# Side-chain replacements in an antibody Fv against an ImmA/IrrE metallo-endopeptidase

The target was an ImmA/IrrE family metallo-endopeptidase from Actinomyces, possibly a single domain of the protein, and the binder was an antibody Fv.

Target sequence: MRPTMDALLDNAAEQGILVHWVTRMPAGLRGAYHLATRMILLREGMPDRLAVPTLMHELEHARRGDDGHQGGAVEAHINRAVACRLVTPESYRRAEVAVGPHPGALAVELDVARWVVAAYQDMLRVR

Starting Fv: VH: QVQLKESGPGLVAPSQSLSITCTVSGFPVNDKSIHWVRQPPGKGLEWLGVIWMFGYITYNSALMSRLSINRDNSKSQVFLKLNSLQTDDTAIYYCARLRGIESTEFDYWGQGTLVTVSA VL: DIQMTQSPASLSASVGETVTITCRASENIKNELAWYQHKQGKSPQLLVYNANTLAEGVPSRFSGSGSGTQFSLKINSLQPEDFGSYYCQHGDNDSWTFGGGTKLEIK

Modelled complex:
């Protein structure tokens, strides 16, 4: 069962993490974690399909105690962890049977952001 | 009592690398975004890049192949490295603090450090 | 990237005069423009941001105006401490650009 925005926001509040919505993110980022204030920044105007995985990604930085953005390997690891929570082996198999293996078609079928499918497929290759 | 201070090598030969340190006080170095700006003699100001308060780094695209920026929170320092120096890299180098996350202006600057690239 | 064209490049004026410096952006930048004063041997100082908002501690004889592509910095009743260089600046989180500068000299 996928987490809702409300559940993720409740989870952030339980950890003392403030979530602040901004009209424009630096460098076109969707979200960021600021360690010094324990604040997550999220770009306004994202549909839940994009906002949910973004918030999950930043909460993982918070759990890890990261000083914000990390190197490519750490970012990719976090993305795979998010993808595994949003896409199950069962749902992925059914979607792939229905629409084939291309990330764009799978994203529509699974109702997730395209990068979530790409991260899930990346996780399968790493195994 | 926000303060930024640059320290650099003074004189460097061409083809070598430049390293400059920005030491900050009066705020945690990762509480604000820190920019690098330079001014060649007799010329205007040129933006070099930024390390954002959340750790992301953005470079001036014209120089990005030669630049790197890093931060050490425990030392309250930000570092600029510029490789493959040429004489036109001679400039006063400044670090500057972004006023706020949604701001585009700098509220505090260091005093600057002159770096001369000469044989 | 956005280019900032600043004029004049240099200007001579007397104490007590009023001067205006202009900055033109190559594209519409709304109000995302700042002005700095830079005296030789010192660090730049923020004067105006968001085109017309005076920074903390800046004398009211300074004012900024404009939007879109045309911007001005006006200095009323020049004082001896106002001589130096002035720069406009635009930033959009991906790049920062300065105007070429205006050197304001005492006559």

The site comprised a loop from Thr23 to Leu29, strand residues including Val22, His34, Met39 and Leu41, a helical patch at Ala36 and Thr37, and a second loop bearing Asp67 and His69. Numbering runs sequentially along each chain. Binder residues are marked VH or VL, and unmarked residues belong to the target.

The effect of each replacement was inferred by computation, so structures and outcomes alike were predictions rather than measurements. Each mutant was built from, and compared with, the current lead, initially the starting Fv.

## CDR-H2 and the light-chain loops

The first mutant combined VH M53L + VL N93D. VH Met53 had rested against His34, and VL Asn93 against Pro26. Predicted affinity was far lower. Leucine still met His34, but aspartate left Pro26 and only grazed Arg24, Met25 and Ala27. Losing the proline contact may have mattered, although the two replacements could not be separated.

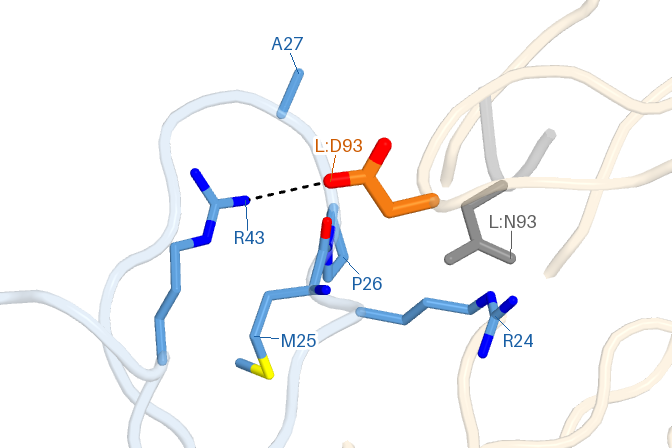
VL N93D near Arg24, Met25, Pro26 and Ala27, with the old side chain gray, the new one orange and target residues blue. In every panel, a dashed line is a polar contact in that particular model; the text follows the consensus of the predictions, so the two can differ.

VH Y56W enlarged a CDR-H2 tyrosine that lay against Ala27, Leu29 and His69. Predicted affinity fell sharply, and the Fv could not be placed reliably on the target. The indole was perhaps too bulky for the space between the target's loops.

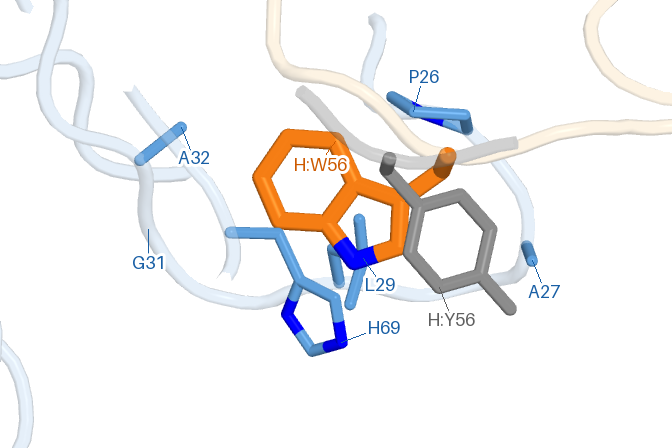
VH Y56W with Pro26, Ala27, Leu29 and His69.

VL E32R reversed the charge of a CDR-L1 glutamate that formed a salt bridge with Arg24. The mutant had much lower predicted affinity. Its arginine sat close to Arg24, presumably turning an attraction into a repulsion.

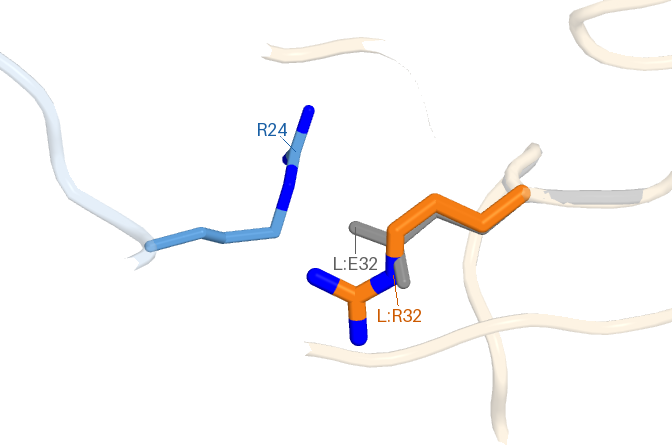
VL E32R beside Arg24, with the old binder laid onto the new pose.

VH M53T + VL D94W altered the methionine on His34 and a CDR-L3 aspartate that only brushed Ala27. Again, predicted affinity was far lower. No dependable binding mode emerged, leaving it unclear whether the short, branched threonine or the large tryptophan was responsible.

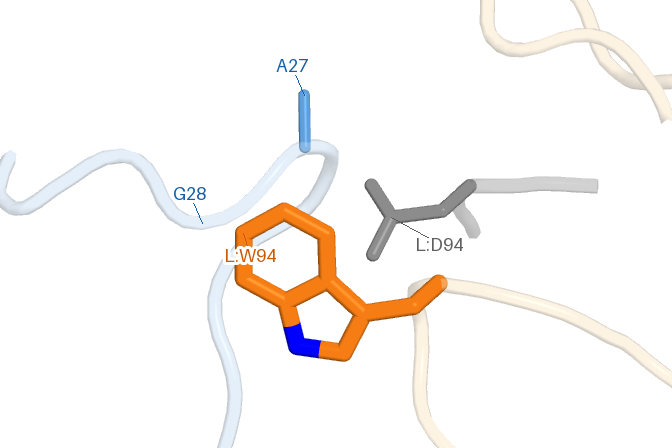
VL D94W near Ala27 and Gly28.

VH F54R replaced a phenylalanine that nestled against Pro26, Leu29 and Ala32 while its backbone hydrogen-bonded to that of His69. A large drop in predicted affinity followed, and the model settled on no convincing arrangement. These nonpolar neighbours probably offered little compensation for burying a charge.

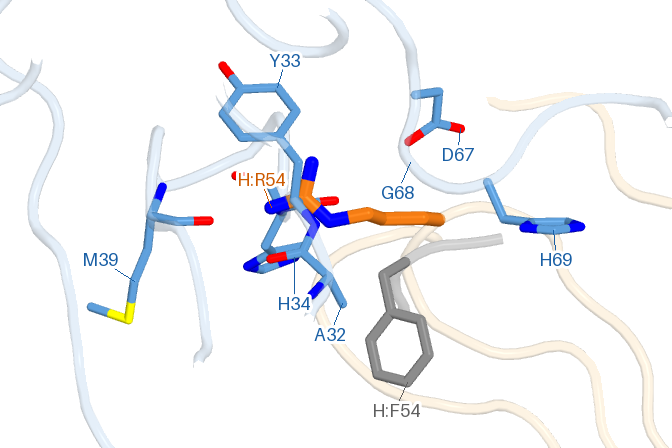
VH F54R near Ala32, His34, Asp67 and His69, with the mutant laid onto the earlier design's pose.

VH M53F + VL D92W changed the methionine on His34 and a CDR-L3 aspartate with no stable contact. Predicted affinity was higher, and this mutant became the current lead. VH Phe53 reached Met39 and Leu41 as well as His34, while VL Trp92 lay against Arg24 and Pro26. VL Asn93 gained a hydrogen bond to the Ala27 backbone, although VH Arg71 lost its salt bridge to Asp67. Either new ring could have helped by covering more of the target.

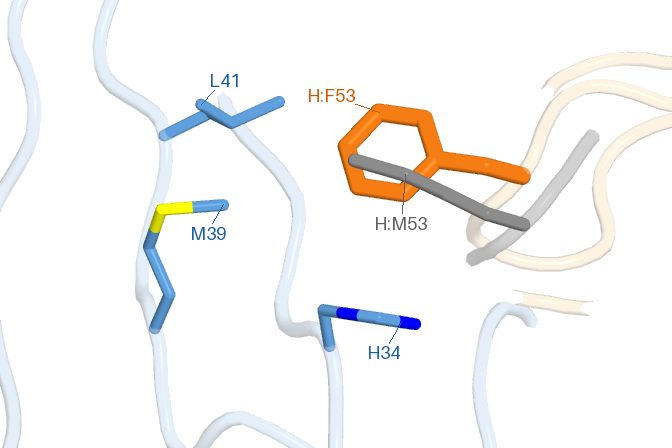
VH M53F with His34, Met39 and Leu41.

## The CDR-H2 rim and CDR-L1

VH F53N exchanged the ring spanning His34, Met39 and Leu41 for a small amide. Predicted affinity was essentially unchanged, and the current lead was kept. Asparagine touched only His34, and the salt bridge from VH Arg71 to Asp67 returned. The ring therefore seemed dispensable, which suggested, without proving, that VL Trp92 had supplied much of the preceding gain.

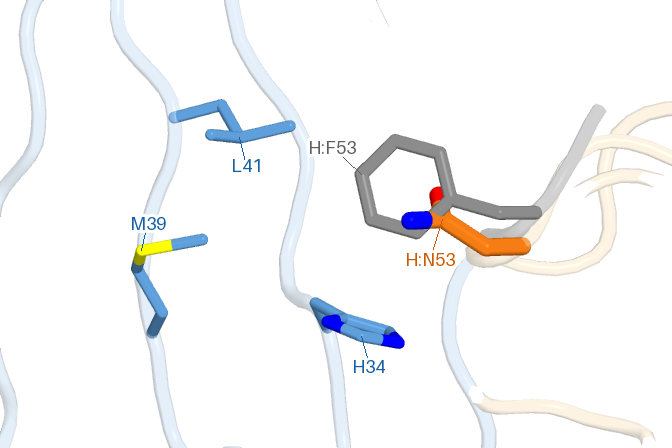
VH F53N with His34, Met39 and Leu41.

VH Y56H put a smaller ring in place of the tyrosine on Ala27, Leu29 and His69. This made little difference to predicted affinity, and it was not adopted. Histidine retained only Ala27, and the backbone bond between VH Phe54 and His69 disappeared. Neither that bond nor the full reach of tyrosine appeared essential.

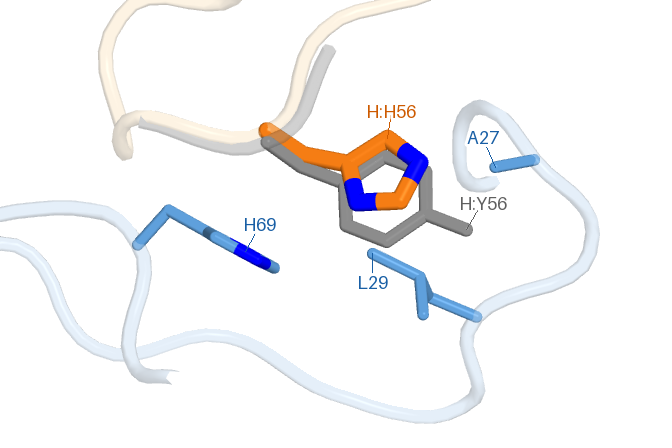
VH Y56H with Ala27, Leu29 and His69.

VH Y56I substituted an aliphatic side chain for the same tyrosine. Predicted affinity stayed about level, so tyrosine remained. Isoleucine touched Leu29 and His69 but not Ala27, implying that partial coverage of this patch sufficed and that an aromatic ring was unnecessary.

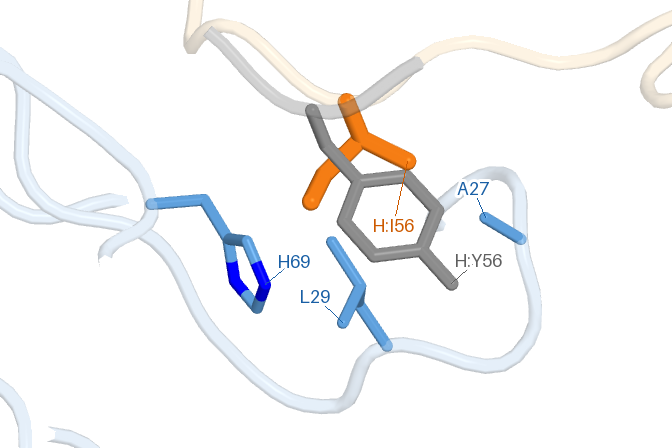
VH Y56I with Ala27, Leu29 and His69.

VH F53I + VL E32I removed both the ring over His34, Met39 and Leu41 and the carboxylate paired with Arg24. The pair gave far lower predicted affinity, with no trustworthy placement of the Fv. Loss of the salt bridge was a plausible cause, given the earlier charge reversal, but a poor fit of branched isoleucine at VH 53 could not be excluded.

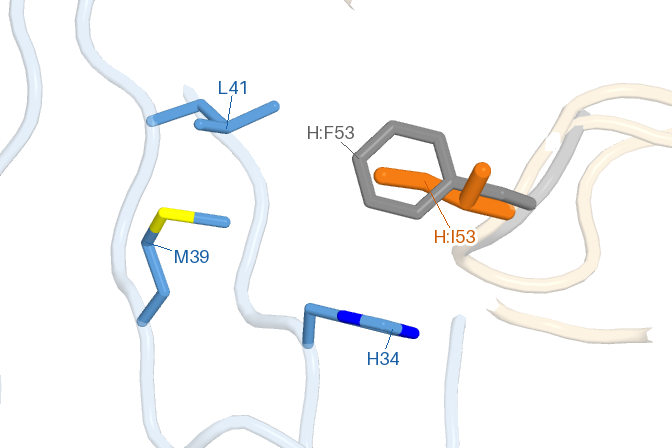
VH F53I with His34, Met39 and Leu41.

## The heavy-chain loops over the target's strands

VH I101F enlarged a CDR-H3 isoleucine that touched Leu41. Predicted affinity rose, and the replacement joined the current lead. Phenylalanine kept Leu41 and extended to Val22, probably covering the nonpolar strand surface more fully. The salt bridge from VH Arg71 to Asp67 also re-formed, while VH Glu102 ceased to rest on Thr23.

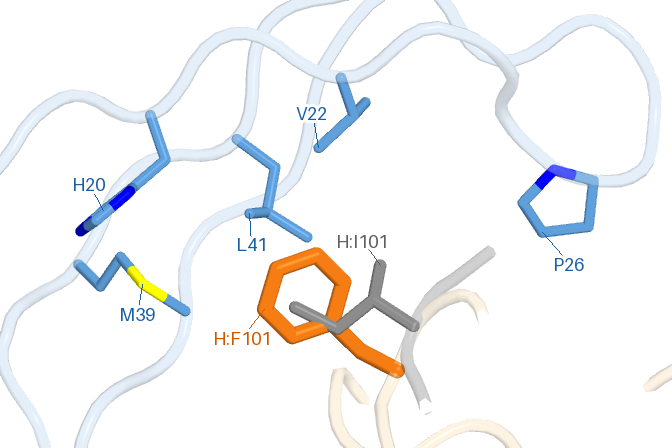
VH I101F with Val22, Pro26, Met39 and Leu41.

VH F54L shrank the phenylalanine that now contacted Pro26, Leu29, Ala32 and Leu41. The result was a much lower predicted affinity. Leucine kept the backbone bond to His69 but lay only against Ala32 and His34, and both VH Arg71 and VH Asn73 lost their links to Asp67. Hydrophobicity alone seemed insufficient, and the size and flat shape of the ring were probably needed to span this surface.

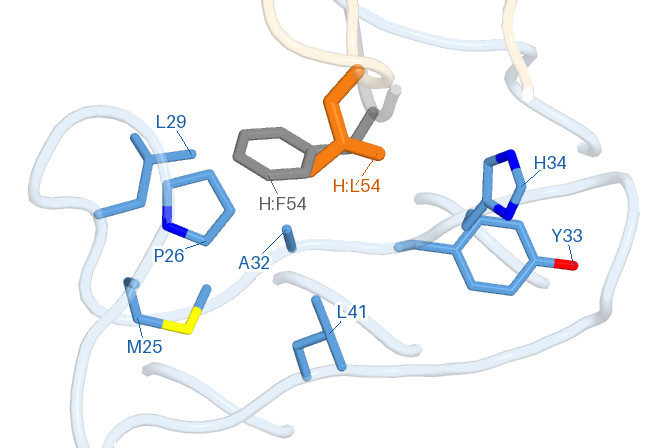
VH F54L with Pro26, Leu29, Ala32, His34 and Leu41.

## CDR-H1 and the contacts around Ala27

VH D31E + VL N93R changed a CDR-H1 aspartate that skimmed His34 and Ala36, and the asparagine that touched Pro26 and bonded to the Ala27 backbone. Predicted affinity was lower. Glutamate remained as peripheral as aspartate, whereas arginine lay along Ala27 and Gly28 without either of the asparagine's interactions. VH Glu102 also lost Val22, and VH Phe53 lost Met39. The contacts pointed toward the VL replacement, though it was not tested alone.

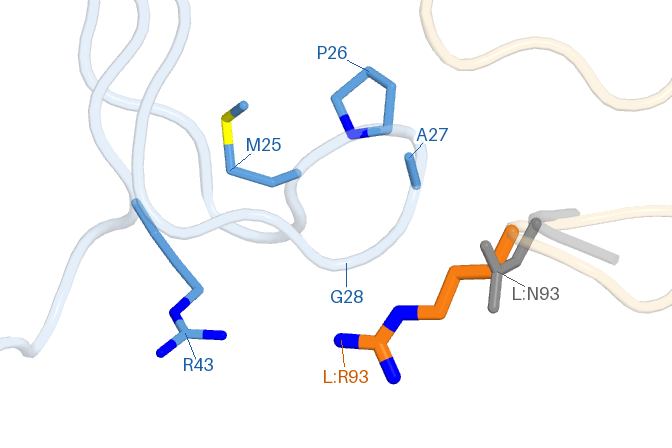
VL N93R with Pro26, Ala27 and Gly28.

VH Y56G removed the side chain lying on Ala27, Leu29 and His69. This lowered predicted affinity. Glycine made no lasting contact and may also have loosened the loop. Together with the other replacements here, it suggested a need for a side chain of moderate size.

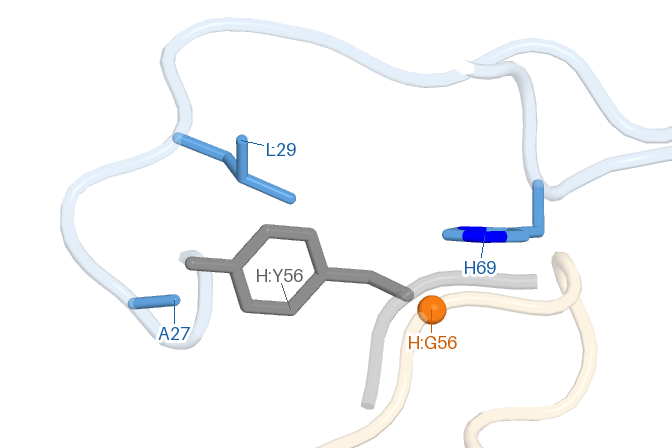
VH Y56G with Ala27, Leu29 and His69.

VH D31Y placed an aromatic ring where aspartate had scarcely reached His34 and Ala36. The mutant showed higher predicted affinity and became the current lead. Tyrosine settled against His34 and Thr37, VH Phe54 also met His34, and VH Glu102 regained Thr23. The added packing apparently outweighed the loss of the backbone bond to His69 and of the links from VH Asn30 and VH Arg71 to Asp67.

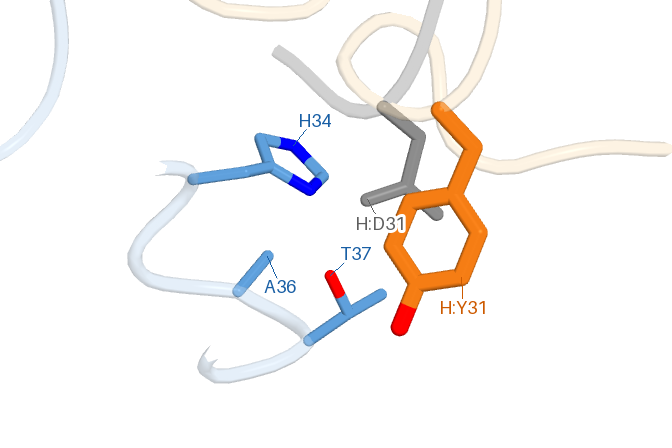
VH D31Y with His34, Ala36 and Thr37.

## The interface as a whole

The best design carried VH D31Y + M53F + I101F and VL D92W. Its predicted affinity was far higher than that of the starting Fv, and its interface was modelled with confidence.

Final Fv: VH: QVQLKESGPGLVAPSQSLSITCTVSGFPVNYKSIHWVRQPPGKGLEWLGVIWFFGYITYNSALMSRLSINRDNSKSQVFLKLNSLQTDDTAIYYCARLRGFESTEFDYWGQGTLVTVSA VL: DIQMTQSPASLSASVGETVTITCRASENIKNELAWYQHKQGKSPQLLVYNANTLAEGVPSRFSGSGSGTQFSLKINSLQPEDFGSYYCQHGWNDSWTFGGGTKLEIK

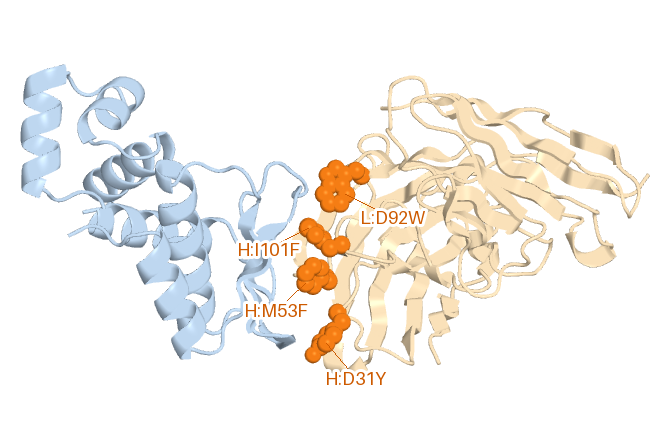
The final complex, with the target pale blue, the binder pale orange and side chains differing from the start shown as orange spheres.

The predictions favored aromatic coverage of the target's loop and strands: phenylalanine at VH 54 over Pro26, Leu29 and Ala32, phenylalanine at VH 101 over Val22 and Leu41, and tyrosine at VH 31 against His34 and Thr37. Tryptophan at VL 92, lying along Arg24 to Pro26, probably contributed too, although it was never introduced alone.

Among polar contacts, they favored glutamate at VL 32 opposite Arg24 and, less certainly, asparagine at VL 93 beside Pro26 and Ala27. Bonds to Asp67 appeared expendable. VH 53 accepted phenylalanine or asparagine, and VH 56 accepted tyrosine, histidine or isoleucine. The predictions argued against a positive charge facing Arg24, arginine or leucine at VH 54, and the size extremes of tryptophan and glycine at VH 56.